A glutamate sits at one end of a greasy stripe, formed by two leucines and an isoleucine, on a helix of this TOG domain. The domain comes from a pancrustacean XMAP215/Dis1/CLASP protein, a family known for regulating microtubules, and it is our target for a 76-residue helical minibinder.

Target sequence: MEEDTEYKKLPIDERCVHKLWKARVSGYEDAAKLFRQIDEEKSPEWNKYLGLIKKFVVDSNAMAQEKGLEAALVYIENAGCAGKTVGDVMPGIV

Starting binder: SDERERAFERLEEALESAIDNLEGGDLEERARVILRVIERLERRASERTRPYYRRLLRAARRAVRRSLRRLEEEDD

This is the structural model for those sequences.
């Protein structure tokens, strides 16, 4: 029973790839909130999730997939603002 | 911007692949959810980003039609 919510102590990015689909939903919801709050100059956060957003849309659980897709789209909506941070979005650009 | 375009292209490719790999039993339900989410966000999107959502929606619809046709052919 208590094990059901232990994942809430984990970082957002770890929840987004967790084995429990409810943990992934929690991660996706918080990731979407984070993406709306990031200043465009916070390069580490954008780069951290860039490689993960593809996994958000392929989630095997239907409810998690819905939330993952929403988070991925919110990323794209807001990452355009972060696109002015050269070198942080595209590896190898510097 | 170029970065937004590149990210959207990667998302588009990932989404098409995900739809192409859906199992027949889940396809219609999963496709309906996927399309509904994109449509909902498109309507709330800024004028700057709405074209990207429209492109994504077209790609998703094409992938769904492609997958439905493939599964119907395999069932025979």
């Amino acid at each position: 029973m208590e094990e059901d919510t232990e994942y809430k102590k984990l970082p957002i990015d770890e929840r987004c790839v967790h084995k429990l689909w409810k943990a992934r939903v929690s991660g996706y919801e918080d990731a979407a909130k984070l993406f709306r709050q990031i200043d465009e100059e916070k390069s580490p956060e954008w780069n951290k999730y860039l490689g993960l957003i593809k996994k958000f849309v392929v989630d095997s659980n239907a409810m998690a997939q819905e939330k993952g897709l929403e988070a991925a789209l919110v990323y794209i909506e807001n990452a355009g603002c972060a696109g002015k941070t050269v070198g942080d979005v595209m590896p190898g650009i510097v | 911007s170029d970065e937004r375009e590149r990210a959207f292209e990667r998302l588009e490719e990932a989404l098409e692949s995900a739809i192409d790999n859906l199992e027949g039993g889940d396809l219609e339900e999963r496709a309906r959810v996927i399309l509904r989410v994109i449509e909902r966000l498109e309507r709330r999107a800024s004028e700057r980003t709405r074209p990207y959502y429209r492109r994504l929606l077209r790609a998703a619809r094409r992938a769904v039609r492609r997958s439905l046709r493939r599964l119907e052919e395999e069932d025979d």

Every structure and every verdict on binding here comes from computation, not experiment. Each mutant carries two swaps, always in the binder, and is compared with the parent sequence, meaning the best design so far. At the outset, the prediction cannot place the binder on the target with any confidence.

The first mutant combines A18→R in helix 1 with T49→K in helix 3, neither of which has a known contact. It ranks worse. The two added positive charges leave the binder without a reliable placement, so there is no interface to explain the drop.

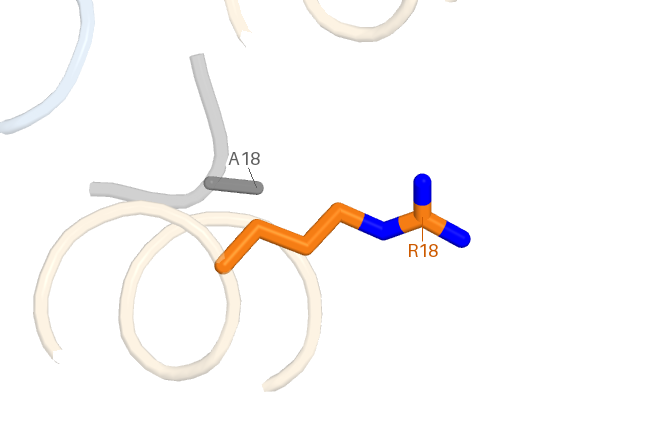
A18→R, with the old side chain in gray and the new in orange; target residues, blue in these close-ups, are too distant to appear here. These views use one predicted model apiece and draw its polar contacts as dashes; a bond that most other predictions lack is treated as absent in the text.

E3→A and L11→Y both fall in helix 1 of the still unplaced binder. Predicted binding is essentially unchanged. Trimming an acid and adding an aromatic ring does not settle where the binder sits.

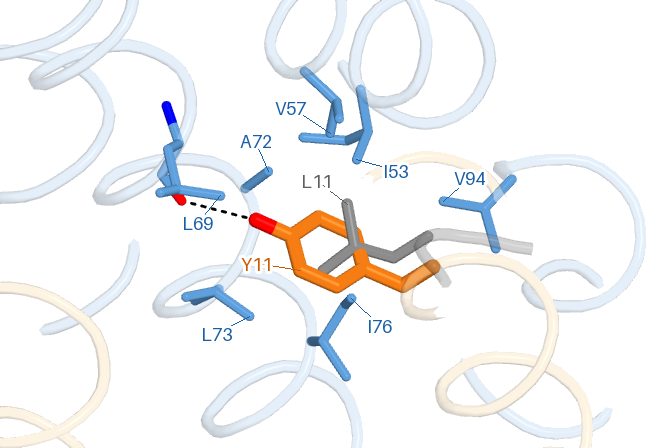
L11→Y, with target residues including V57, L69, L73 and I76.

Next, A18→I puts a branched side chain in helix 1, while Y53→N takes a ring out of helix 3. Neither old residue has an established partner. The mutant underperforms in silico. Its position is as uncertain as before, and the loss cannot be assigned to either swap.

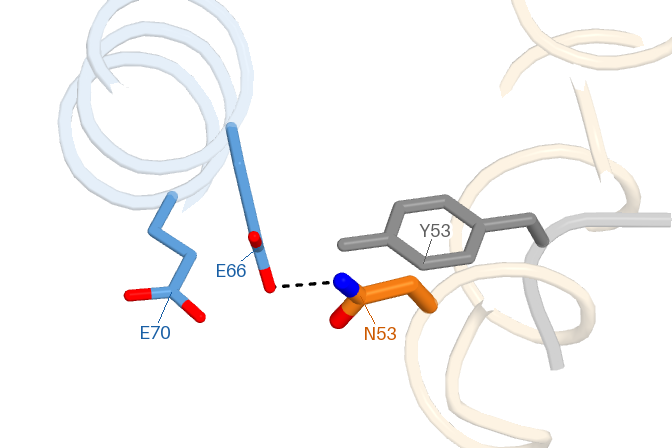
Y53→N, with target residues E66 and E70.

E3→D shortens an acid and L15→I rearranges a hydrophobic side chain, both in helix 1 and both without known contacts. The mutant ranks about level with the parent sequence. These are small chemical changes, and no dependable pose emerges.

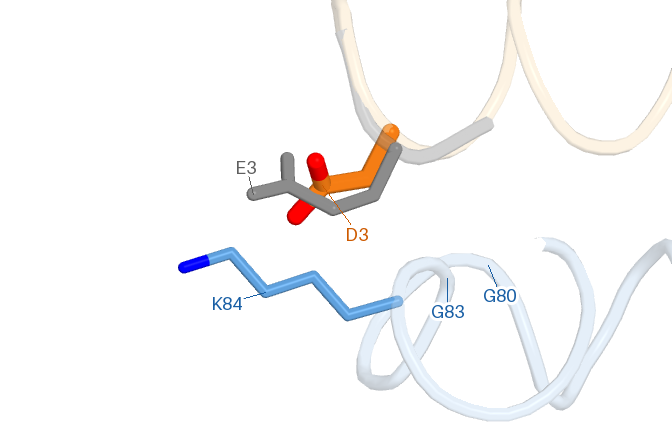
E3→D, with target residues G80, G83 and K84.

In helix 2, where contacts are equally undefined, D26→E lengthens an acid and V33→M replaces a short, branched side chain with a long, flexible one. Predicted binding is greatly improved, and the binder now has a credible pose. M33 lies against the target's Q65 and E66, while E26 makes no lasting contact. Methionine may be able to drape over the carbon stems of those polar residues. It also suits a helix better than valine, as glutamate does relative to aspartate, so either swap could contribute. Both go into the new parent sequence.

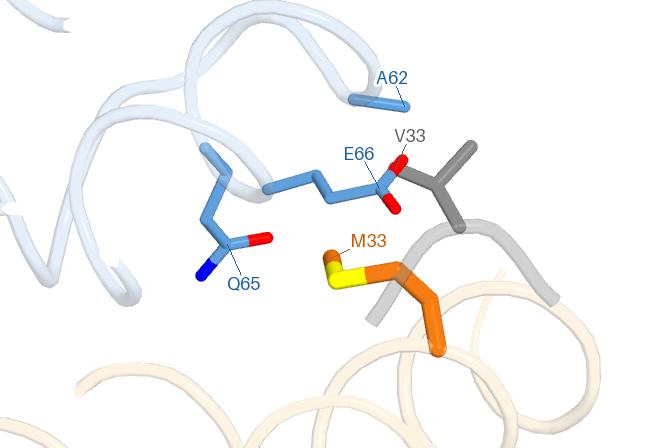
V33→M, with target residues A62, Q65 and E66.

E5→L changes a helix 1 residue with no stable target partner. It comes with Y53→Q, which removes a helix 3 tyrosine that rests on the target's L73 and hydrogen-bonds to E77, the glutamate at the end of the stripe. The pair is predicted to impair binding severely, and the pose becomes uncertain again. The tyrosine is the likelier loss: glutamine can donate a hydrogen bond, but has no ring to cover a leucine.

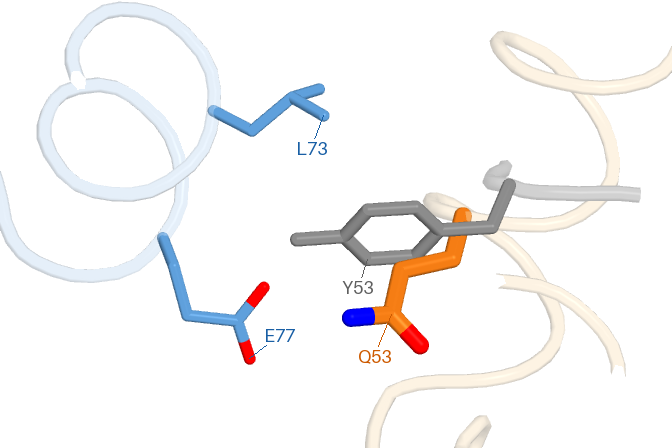
Y53→Q laid onto the parent's pose, with target residues L73 and E77.

S1→H alters the binder's first residue, which grazes the target's G83, and M33→Y replaces the methionine lying on Q65 and E66. This mutant ranks far worse. H1 finds no partner. Y33 meets the target's A62 and Q65 and hydrogen-bonds to the A62 backbone, but leaves E66. The binder shifts, its R30 changes partners and its I34 comes off the target's L69. A rigid ring may fit poorly where methionine can bend.

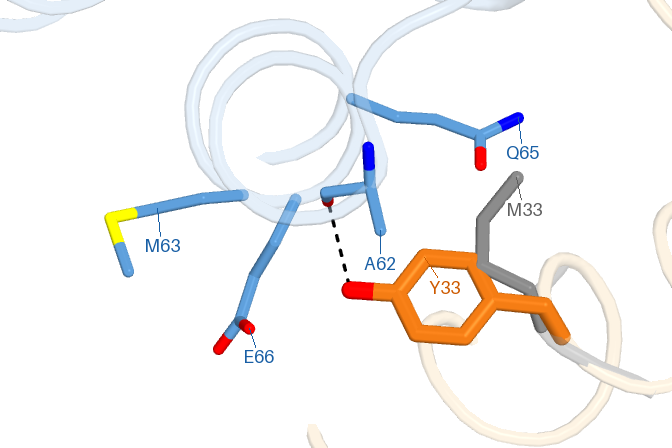
M33→Y, with target residues A62, M63, Q65 and E66.

A7→Q enlarges a helix 1 alanine that lightly touches the target's I76, while Y52→E replaces a helix 3 tyrosine with no consistent target contact. Predicted binding is sharply reduced, and the binder can no longer be placed reliably. Glutamine may be too large and polar beside I76, though losing Y52 could also unsettle the binder's own fold.

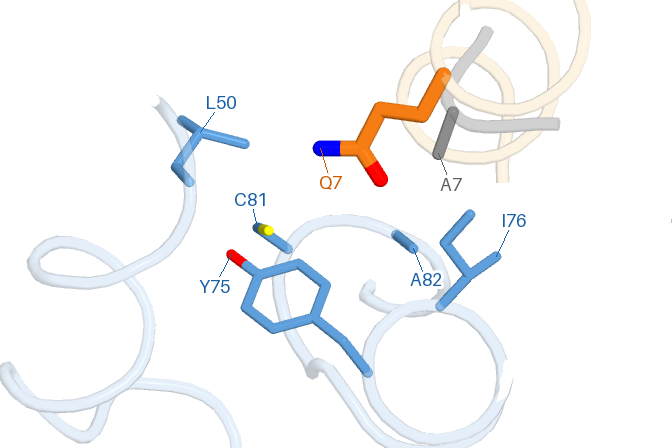
A7→Q laid onto the parent's pose, with target residues including Y75, I76 and A82.

S1→N revisits the residue near the target's G83, and I34→S shrinks the helix 2 side chain that leans on the target's L69. The mutant underperforms badly in silico. N1 holds on to nothing, S34 only skims the target's Q65 and L69, and the binder's R30 gains a hydrogen bond to the backbone of the target's D59. Serine probably leaves the leucine poorly covered, although both mutants that lose S1 fare badly, so its part remains open.

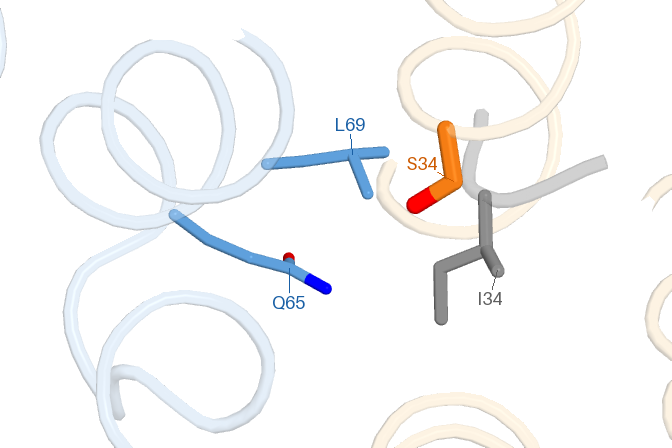
I34→S, with target residues Q65 and L69.

F8→P and L11→E change neighboring turns of helix 1. F8 presses on the target's I76, and L11 nestles among its V57, L73 and I76. Predicted binding falls steeply. The binder adopts a different pose, with P8 out of steady contact and E11 hydrogen-bonded to the backbone of the target's G87. Either swap could be responsible, since proline disrupts helices and a charge is costly to bury among hydrophobic residues.

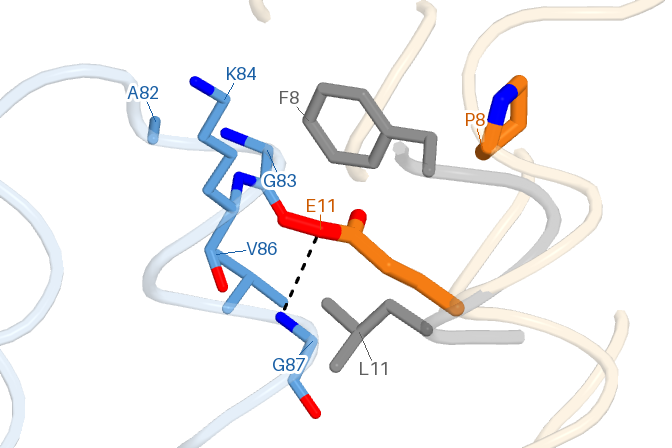
L11→E and F8→P, with target residues A82, G83, K84, V86 and G87.

R4→L replaces a helix 1 arginine that just brushes the target's I76, and Y53→V removes the ring that serves its L73 and E77. The result ranks much worse. L4 does settle against I76, but V53 loses touch with the target. The binder's S46 and R48 gain hydrogen bonds, while its L15, I34 and V37 slip off the target's V57, L69 and E70, respectively. New polar contacts seem a poor trade for that much packing.

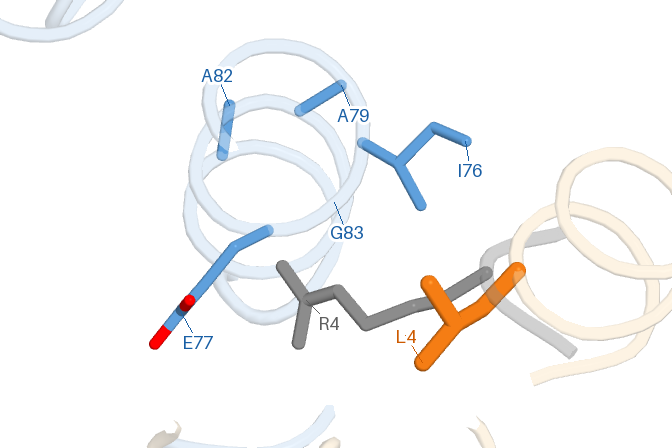
R4→L, with target residues including I76, E77 and A82.

R4→L appears again, now with A18→L, which enlarges a helix 1 alanine in contact with the target's V58. This pair is predicted to impair binding heavily. L4 once more lies on I76, but the pose shifts, and L18 gives up V58 for glancing contacts with the target's V57 and Q65. With two poor results, R4→L is suspect despite its extra hydrophobic contact, though it is never tested alone.

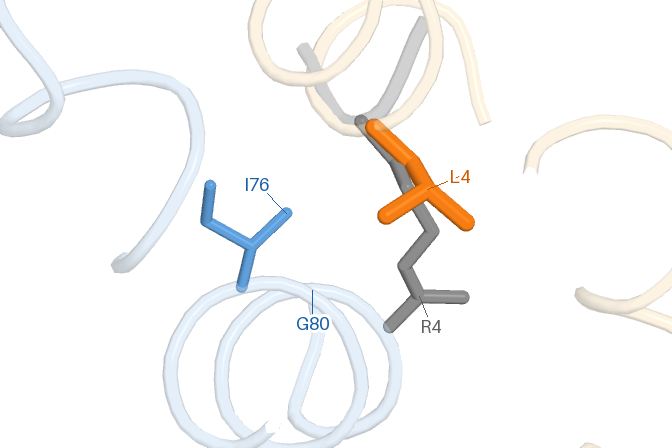
R4→L, with target residues I76 and G80.

R10→G strips a helix 1 side chain that has no regular target partner, and A18→F puts a ring in place of the alanine next to the target's V58. The mutant outperforms the parent sequence in silico. F18 keeps V58 and reaches the target's Q65 as well, while G10 just meets its V86. The pose shifts: the binder's R4 hydrogen-bonds to the target's E77 backbone, Y53 now also rests against E77, and A14 leaves the target's K54.

Size alone is an unlikely explanation, since the mutants with arginine, isoleucine or leucine at 18 all rank worse than their parents. A flat ring may span this spot better, or removing R10 may let helix 1 sit closer. Both swaps are carried into the parent sequence.

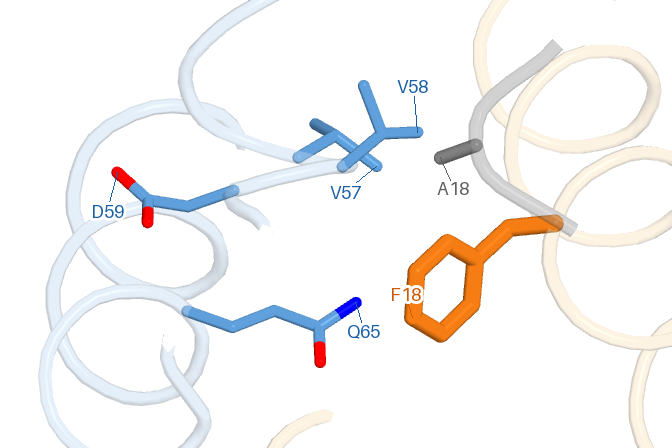
A18→F, with target residues V57, V58, D59 and Q65.

G10→F adds bulk where the glycine faintly touches the target's V86, and M33→Y again replaces the methionine on Q65 and E66. Predicted binding is strongly reduced. F10 meets the target's K54, and Y33 contacts only its A62. Among other rearrangements, the binder's L15 and V37 leave the target's V57 and E70, and its R40 moves a salt bridge from E70 to E66. Both Y33 mutants lose packing beyond the swap itself, which suggests the ring is at least partly responsible.

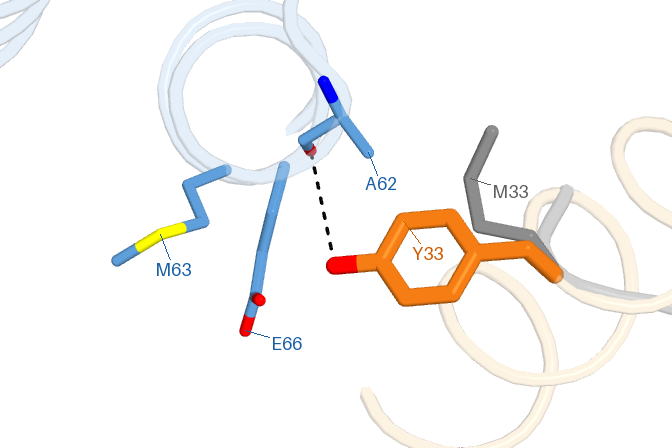
M33→Y, with target residues A62, M63 and E66.

R4→K changes an arginine that now forms a salt bridge with the target's E41 besides bonding to the E77 backbone. Alongside it, A59→G alters a helix 3 residue that makes no steady contact. Predicted binding is about the same, and the parent sequence stays. K4 hydrogen-bonds to the backbone of the target's I76 and E77 but drops the salt bridge, Y53 stops pressing on E77, and G59 remains unengaged. The salt bridge looks dispensable, perhaps because lysine can still donate to the carbonyls at the end of the target's helix.

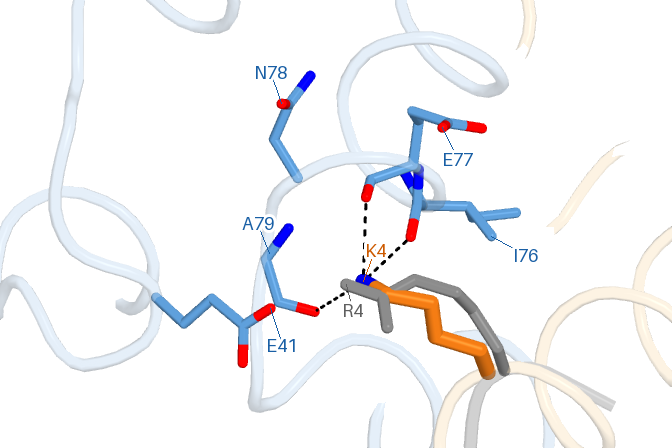
R4→K, with target residues including E41, I76 and E77.

R30→K and R44→N both sit in helix 2. R30 hydrogen-bonds to the target's S60 backbone and to Q65 while lying against A62; R44 has no persistent partner. The mutant ranks far worse. K30 keeps only the Q65 bond, and N44 makes no stable contact. Arginine's broad, flat tip can probably serve several partners where lysine's single amine cannot, though asparagine may also weaken the helix.

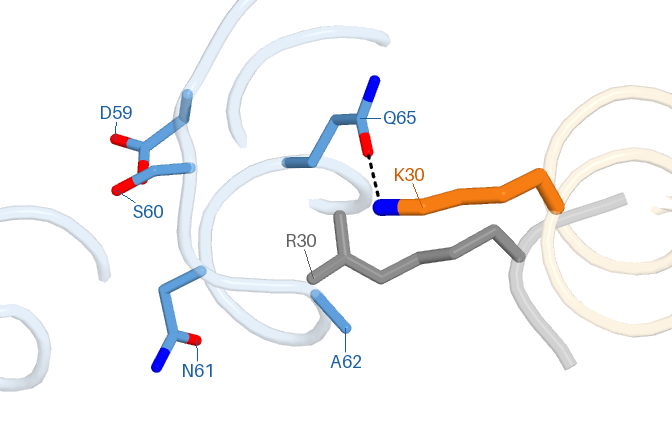
R30→K, with target residues D59, S60, N61, A62 and Q65.

The best design overall carries R10→G, A18→F, D26→E and V33→M. It ranks far better than the start and has a confidently predicted interface.

Final binder: SDERERAFEGLEEALESFIDNLEGGELEERARMILRVIERLERRASERTRPYYRRLLRAARRAVRRSLRRLEEEDD

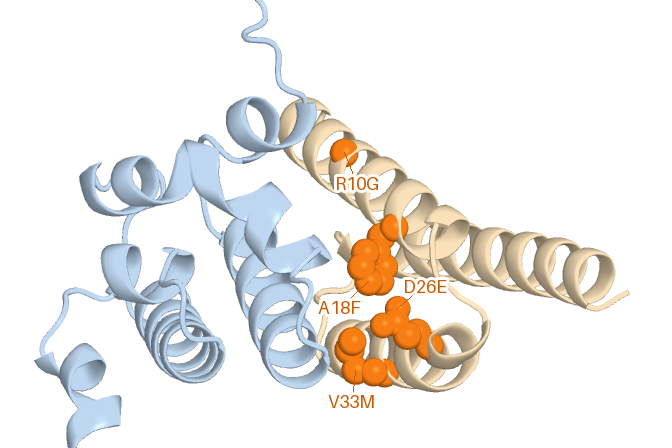
The final complex, with the target in pale blue, the binder in pale orange and the changed side chains as orange spheres.

On this target, the predictions favor hydrophobic cover for V57, V58, L69, L73, I76 and V86. Binder helix 1 supplies it through a small A7, the larger F8, L11 and L15, and an aromatic F18. Helix 2 adds I34, V37 and L41, with a flexible M33 over the target's Q65 and E66. In helix 3, Y53 offers a ring to the target's L73 and a hydroxyl to E77, which T49 also hydrogen-bonds.

Around that core, the predictions favor arginine at binder position 30 and either arginine or lysine at 4. The binder's R36 and R40 form salt bridges with the target's E66 and E70, though no swap tests them. Because swaps come in pairs, the cautions are inferences: avoid charge or proline in the hydrophobic face of helix 1, a large polar residue at 7, leucine at 4 or 18, tyrosine at 33, serine at 34, lysine at 30, and losing the ring at 53.